The target is a response regulator receiver domain-containing protein from Alphaproteobacteria.

Target sequence: MPEEIFPFAVVADDDALARISSADILENAGFHVLEAADVNQALQILESNGQEVTLLLTDVRMPPNDRTGFELARECAASWPHISILVASGVAEPSPGDLPDGAIFIRKPLSSQRIYDRLQVLLPLSAQPALLKAAV

Starting minibinder: PPGKVFTEEERARLRDHYKRRARRRLRRSRDPDSPRLRRDVARILELLDQLAPPSEPWEPIGFQFGQLNFAQLVAFLEELLAEVRAQ

Computed backbone of the complex, before any changes:
């Protein structure tokens, strides 16, 4: 089977229960999810798997780490420009310059519908896993 | 801090999630020699071991992943899931 049928997505969120909820949504959409609890873990995963990753979904605040999901998104866009980026927050809209070019902001609480709507805008049709296309 | 203490209900949610993910990986793969499958399964087994209740009869998932063939790994996961479900 071609590996593109189930592309990798990275989910970065310090809250394990929120993280598995997001992971379930993306797994049901046809991604194989790699989880990170903070920015450093996410970067380690990208260093090891970045060529196979097509999507990063990151929370903004991941305490106790001082680095934010905005910094992760900027590093990801700089080092792996093929990766599509969703940045999630429950508190505030991003300020100018917070997001790298092409990244999309998504407001919490996350739901399958909100995530799928953003993915269908963010990813070209050729990059969408088959299960995500079927959810339209 | 990664030191959050989970209630048993929250731990059960985490176990159910990772059991579903393990089943999904196995169903989606027809290649027992896939490095991706082996890596995914090894990570899931480590997470399930960390989530086991202290009184579970199951053994820690410390197996050397490269010492198992695919059929042995599937059998081990199904046995492990059955033991966790019995709690």
């Amino acid at each position: 089977m071609p590996e593109e049928i189930f592309p990798f997505a990275v989910v970065a969120d310090d809250d394990a229960l929120a993280r598995i909820s997001s992971a379930d949504i993306l797994e049901n959409a046809g991604f194989h999810v790699l989880e990170a609890a903070d920015v450093n873990q996410a970067l380690q995963i990208l260093e090891s798997n970045g060529q196979e990753v097509t999507l990063l979904l990151t929370d903004v605040r991941m305490p106790p780490n001082d680095r934010t999901g905005f910094e992760l998104a900027r590093e990801c866009a700089a080092s792996w420009p093929h990766i599509s980026i969703l940045v999630a927050s429950g508190v505030a809209e991003p300020s100018p310059g917070d997001l790298p070019d092409g990244a999309i902001f998504i407001r919490k609480p996350l739901s399958s519908q909100r995530i799928y709507d953003r993915l269908q805008v963010l990813l070209p049709l050729s990059a969408q896993p088959a299960l995500l296309k079927a959810a339209v | 801090p990664p030191g959050k203490v989970f209630t048993e209900e929250e731990r059960a949610r985490l176990r159910d999630h990772y059991k579903r993910r393990a089943r999904r990986r196995l169903r989606r793969s027809r290649d027992p020699d896939s490095p991706r499958l082996r890596r995914d399964v090894a990570r899931i087994l480590e997470l399930l071991d960390q989530l086991a209740p202290p009184s579970e009869p199951w053994e820690p998932i410390g197996f050397q992943f490269g010492q198992l063939n695919f059929a042995q790994l599937v059998a081990f996961l199904e046995e492990l899931l059955a033991e966790v479900r019995a709690q």

Every structure and effect on binding described here is predicted by computation, not measured.

The first variant is F6→H/R25→Y/R36→N. In the starting binder, loop residue F6 rests on target A16, R25 in helix 1 pairs with target E27 and lies against H32, and R36 in helix 2 contacts target F8 and pairs with E52. The calculation strongly disfavors the combination, so the starting design remains the baseline. No reliable bound arrangement emerges. Losing the arginines' attraction to the glutamates may contribute, but the mutations cannot be judged separately.

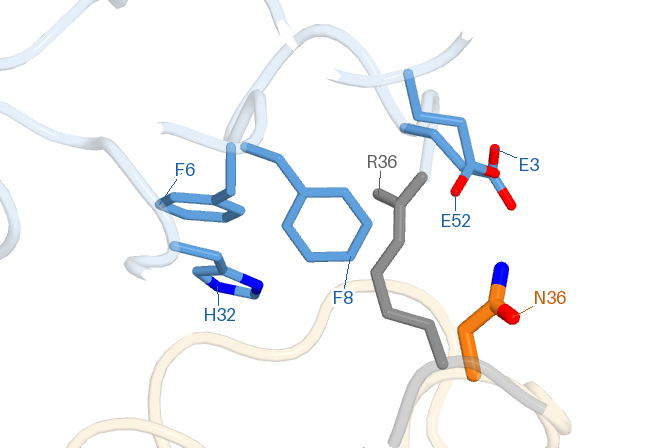
R36→N overlaid on the earlier pose near target F8 and E52, with the old side chain gray, the new one orange and target residues blue. Each close-up shows one of several predicted models, with close polar atoms joined by dashes; the text follows the consensus of the predictions, so the two can differ.

R36→E alone reverses the charge of the residue contacting target F8 and E52. This variant is disfavored. E36 makes no lasting contact, and binder R25 loses its salt bridge to target E27, although binder R21 gains a hydrogen bond to the target V33 backbone. A carboxylate is probably a poor neighbor for target E52.

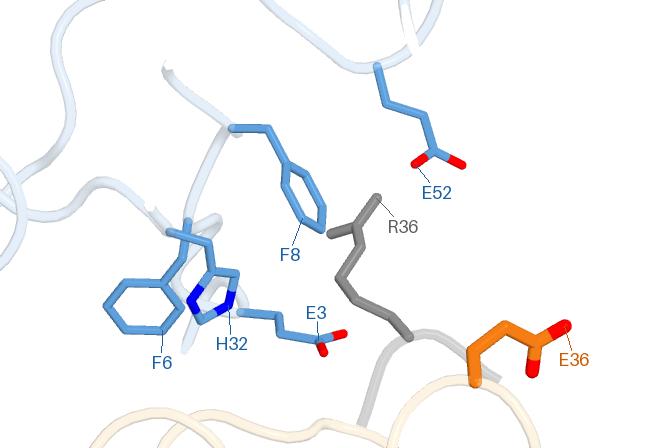
R36→E beside target E3, F6, F8, H32 and E52.

Y18→L replaces a helix 1 tyrosine that lies against target I20 and E35 and hydrogen-bonds to the latter. It is heavily disfavored, and the binder can no longer be placed with confidence. Leucine is hydrophobic but has neither ring nor hydroxyl, suggesting that this site needs the tyrosine's reach, its hydrogen bond or both.

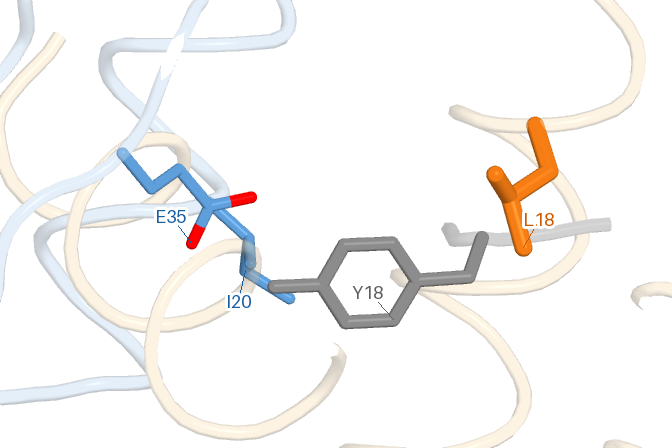
Y18→L overlaid on the earlier pose, with target I20 and E35.

K4→I/R25→V/R39→P changes a loop lysine grazing target L17, the arginine at target E27 and H32, and a helix 2 arginine paired with target E52. The calculation comes out strongly against it and finds no dependable pose. The lost positive charges could be responsible, as could proline's tendency to disrupt a helix.

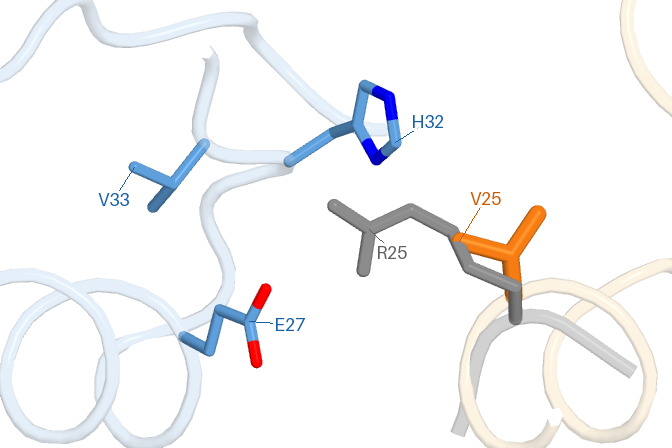
R25→V with target E27, H32 and V33.

In P1→G/D40→N/N69→T, loop residues P1 and N69 have no stable target contact, while D40 in helix 2 brushes target F8, H32 and L34. This variant is strongly favored and becomes the baseline. G1 just reaches target D14, and N40 and T69 make no lasting contact. The binder shifts, however: its helix 3 residue F63 settles on target Q41 and I45, and its R21 hydrogen-bonds to the target V33 backbone, while its R25 and R28 lose salt bridges to target E27. The benefit may come from this repositioning, but no single mutation can be credited.

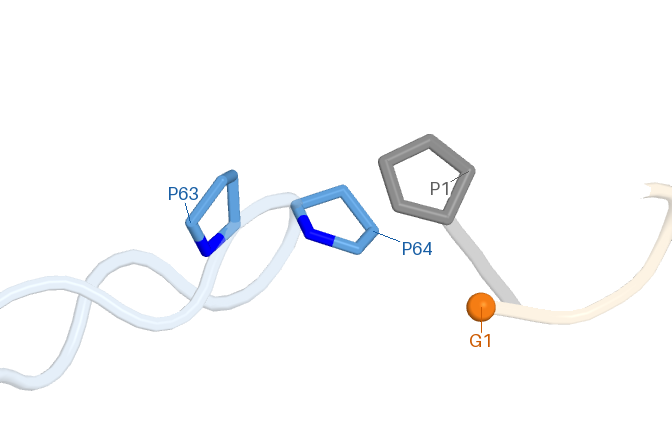
P1→G with target P63 and P64.

Next comes R20→P/R21→K/F63→Y. In helix 1, R20 pairs with target D24, and R21 bridges target E27 and E35 while bonding to the V33 backbone. Binder F63 covers target Q41 and I45. The result is strongly disfavored, with no trustworthy model of the complex. Proline may distort the main contact helix, and lysine probably cannot reproduce arginine's spread of hydrogen bonds.

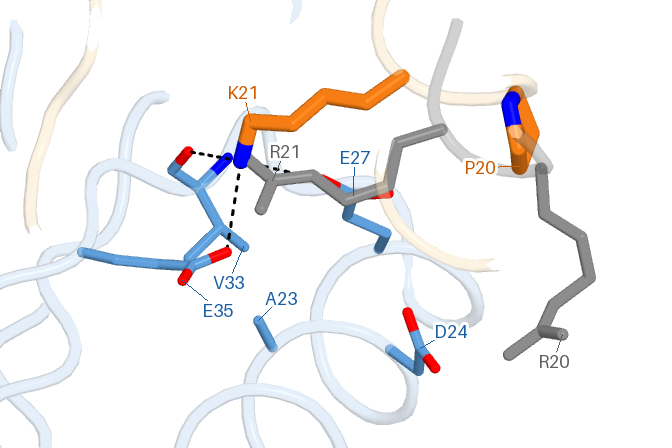
R20→P and R21→K with target A23, D24, E27, V33 and E35.

G62→R puts a long, charged side chain on helix 3, where glycine only skims target E35. The calculation disfavors it by a wide margin. R62 hydrogen-bonds to target Q41 but sits near the positive target R19. Binder H17 also loses contact with target A23, as do binder R25 and G66 with target H32. Repulsion and crowding likely outweigh the new bond.

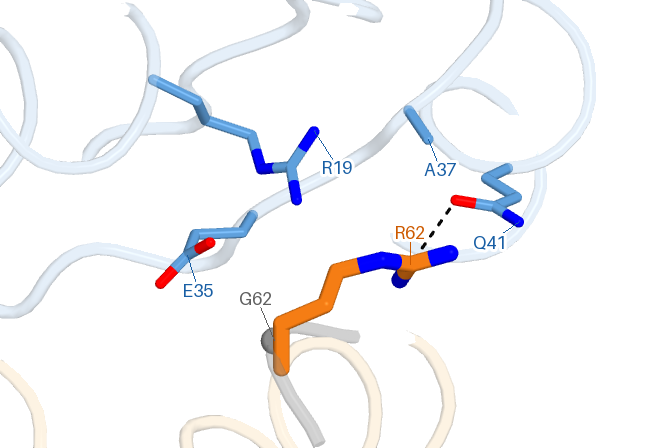
G62→R among target R19, E35, A37 and Q41.

A22→I/F63→L/Q67→R alters a helix 1 alanine with no lasting contact, the ring on target Q41 and I45, and a helix 3 glutamine lightly touching target L34, I45 and N49. It is strongly disfavored. I22 finds no partner, L63 keeps only target Q41, R67 grazes target L34, S48 and N49, and binder R25 leaves target H32. Reduced packing may matter, though its source is not isolated.

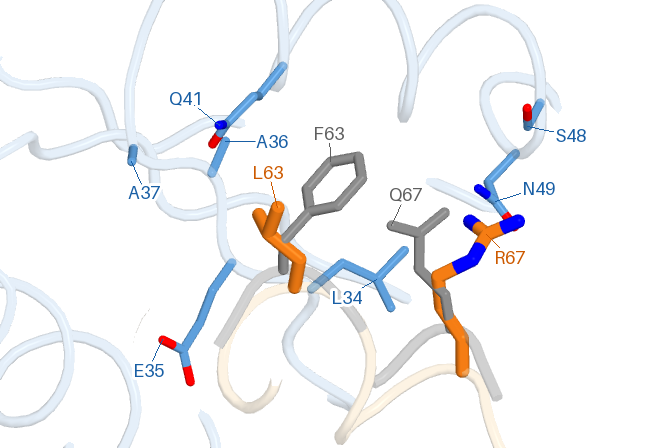
F63→L and Q67→R near target L34, Q41, S48 and N49.

E10→H changes a helix 1 residue lying against target L17. The calculation strongly favors the baseline over it. H10 still meets that leucine, but the binder moves, separating its H17 from target A23 and breaking the salt bridge between its R20 and target D24. The cost seems to arise farther along the helix, even though the local contact survives.

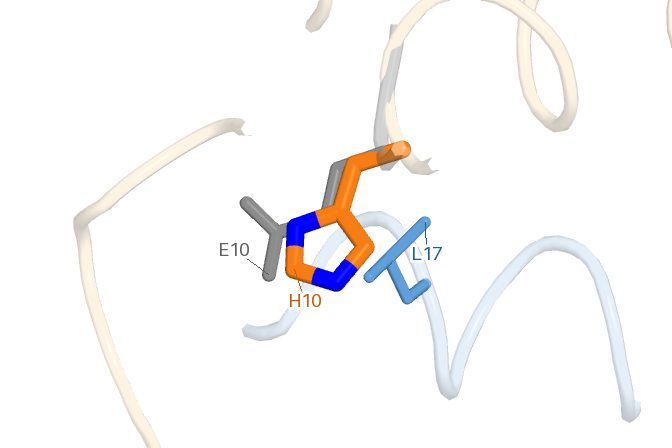
E10→H beside target L17.

R13→L, one helical turn along, replaces another residue resting on target L17. It is sharply disfavored and yields no reliable pose. Leucine would seem a natural partner for leucine, so the contact alone does not explain this. Arginine's length or charge may matter.

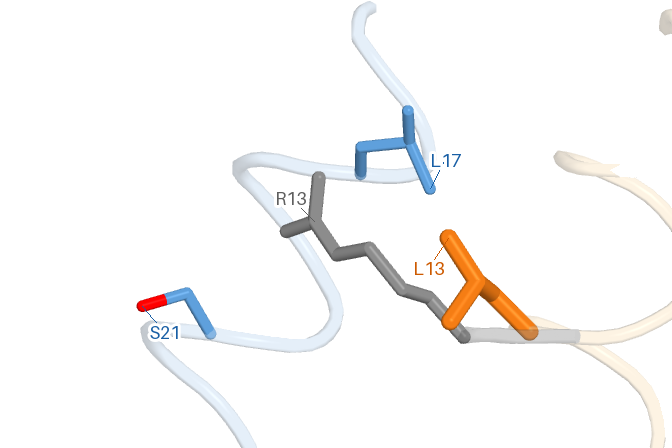
R13→L with target L17 and S21.

R21→F/G62→L/F63→Y exchanges the arginine linking target E27, V33 and E35, the glycine near target E35, and the ring on target Q41 and I45. This set is heavily disfavored by the calculation. F21 lies on target E27 and H32, L62 brushes target A16, R19 and E35, and Y63 contacts target Q41 and hydrogen-bonds to Q44. Binder H17 gains a bond to target E35 but loses packing on A23 and D24, and binder R13 leaves target L17. Losing the polar network of binder R21 is a plausible cause, though that position is not changed alone.

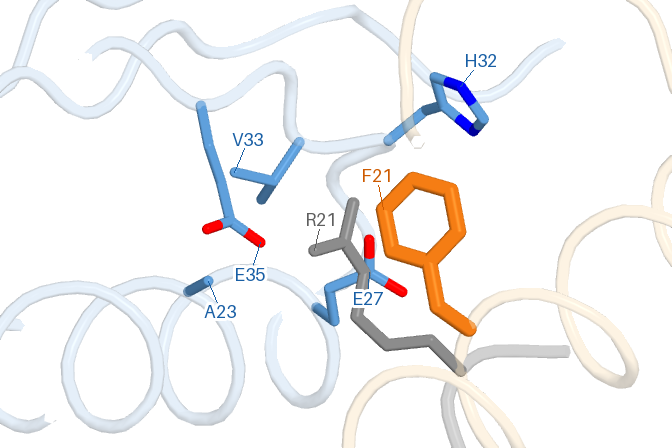
R21→F with target A23, E27, H32, V33 and E35.

P54→Y changes a loop proline that has no persistent contact with the target. The calculation favors it, and it joins the baseline. Y54 has no such contact either, so the interface offers no explanation. An effect on the binder's own loop is possible.

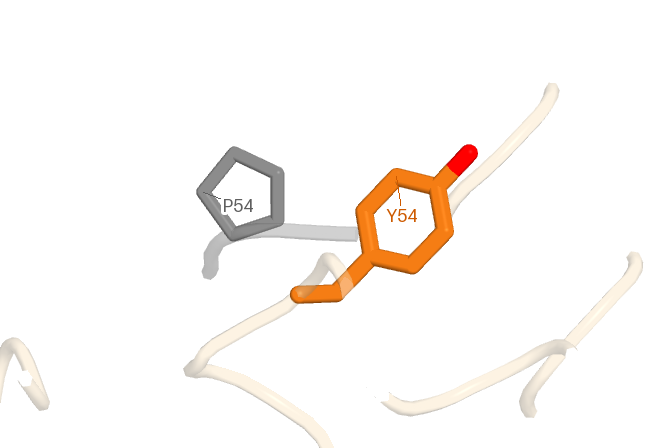
P54→Y, with no target residue near enough to show.

R28→W replaces a helix 1 arginine that rests on target F6, hydrogen-bonds to the target E27 backbone and, in this baseline's model, again pairs with that glutamate's side chain. The calculation is essentially indifferent, and R28 is kept. W28 retains only the packing against target F6, suggesting that the polar contacts are dispensable or that a broad ring compensates for them.

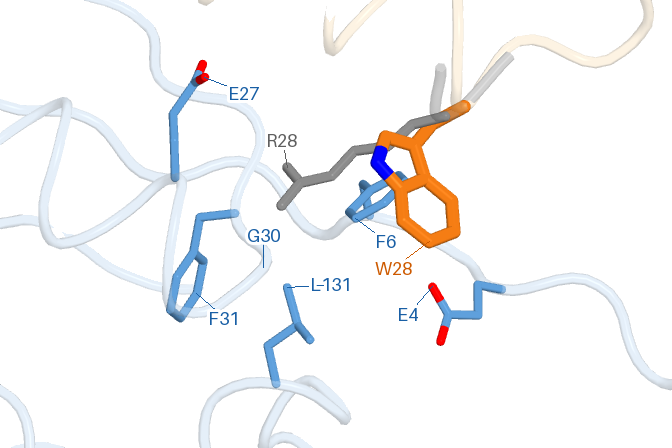
R28→W near target F6, E27, G30 and F31.

F63→N trades the ring on target Q41 and I45 for a small amide. It is neither clearly favored nor disfavored, leaving the baseline unchanged. N63 hydrogen-bonds to target Q41 and the target E35 backbone, which may offset the lost packing.

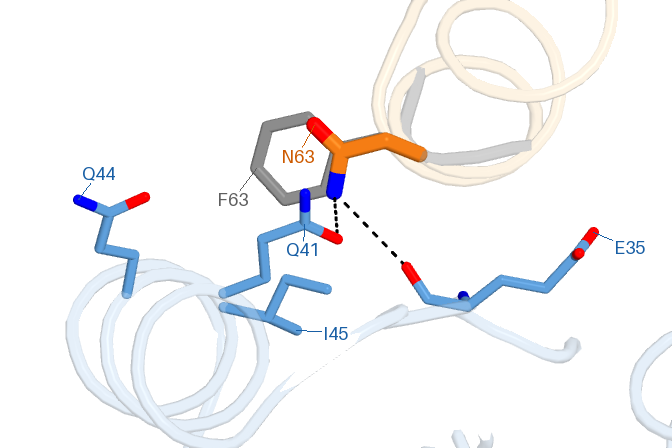
F63→N with target E35, Q41, Q44 and I45.

R28→M/F63→H/G66→I changes the arginine at target F6 and E27, the ring at target Q41 and I45, and a helix 3 glycine whose backbone bonds to target H32. The combination is strongly disfavored. M28, H63 and I66 now lie against target H32, A37 and L34 respectively, without the former hydrogen bonds. Since positions 28 and 63 each tolerate another substitution, G66→I is a reasonable suspect, but an unproven one.

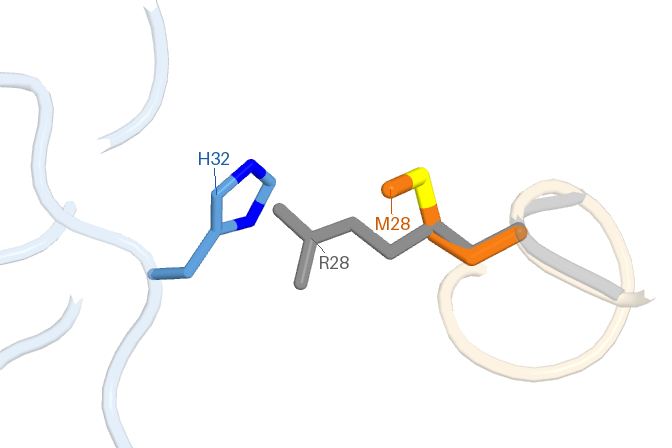
R28→M beside target H32, with the old binder overlaid on the new pose.

G62→A adds a methyl group where glycine lightly touches target E35. The calculation shows little preference, so glycine stays. A62 sits against that glutamate, suggesting room for a small neutral group where arginine fares badly.

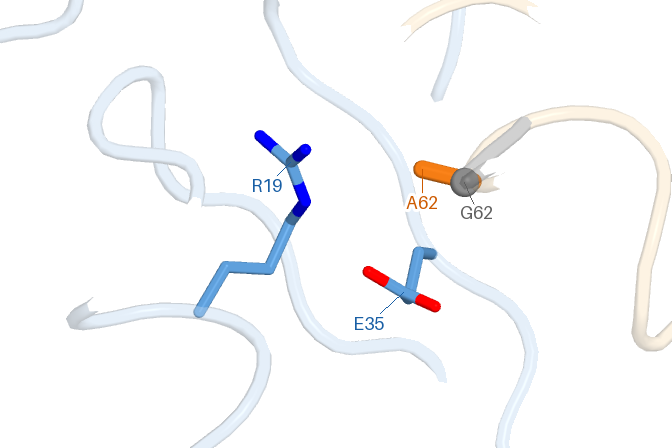
G62→A with target R19 and E35.

The best design overall carries P1→G/D40→N/P54→Y/N69→T. It is strongly favored over the start, and its interface is predicted with confidence.

Final sequence: GPGKVFTEEERARLRDHYKRRARRRLRRSRDPDSPRLRRNVARILELLDQLAPYSEPWEPIGFQFGQLTFAQLVAFLEELLAEVRAQ

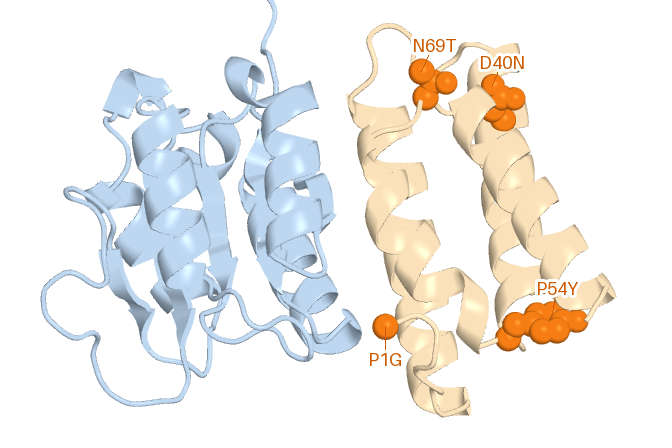
The final complex, with the target pale blue, the binder pale orange and side chains that differ from the start as orange spheres.

The predictions favor a binder whose helix 1 matches both a hydrophobic patch and an acidic stretch on the target. Binder E10, R13 and L14, helped by loop residue F6, cover target A16, L17 and I20. Binder H17 and Y18 supply polar rings that pack against target I20 and hydrogen-bond to target D24 and E35 respectively. Binder R20, R21 and R24 provide long, positive side chains for target D24, E27 and E35. Single mutations support keeping binder E10, R13 and Y18, while the case for R20, R21 and R24 rests on contacts or combined changes.

On helix 3, the preferred design pairs E59 with target R19, has a small residue at 62 and keeps G66 bonded to target H32. There is latitude at binder position 63, which accepts phenylalanine or asparagine, and at 28, which accepts arginine or tryptophan. The predictions argue against a bulky positive group near target R19, an acid at binder position 36, leucine at 13 or 18 and, less certainly, proline within the helices. Both favored variants change residues with little or no target contact, so such positions are worth exploring while the central contacts are preserved.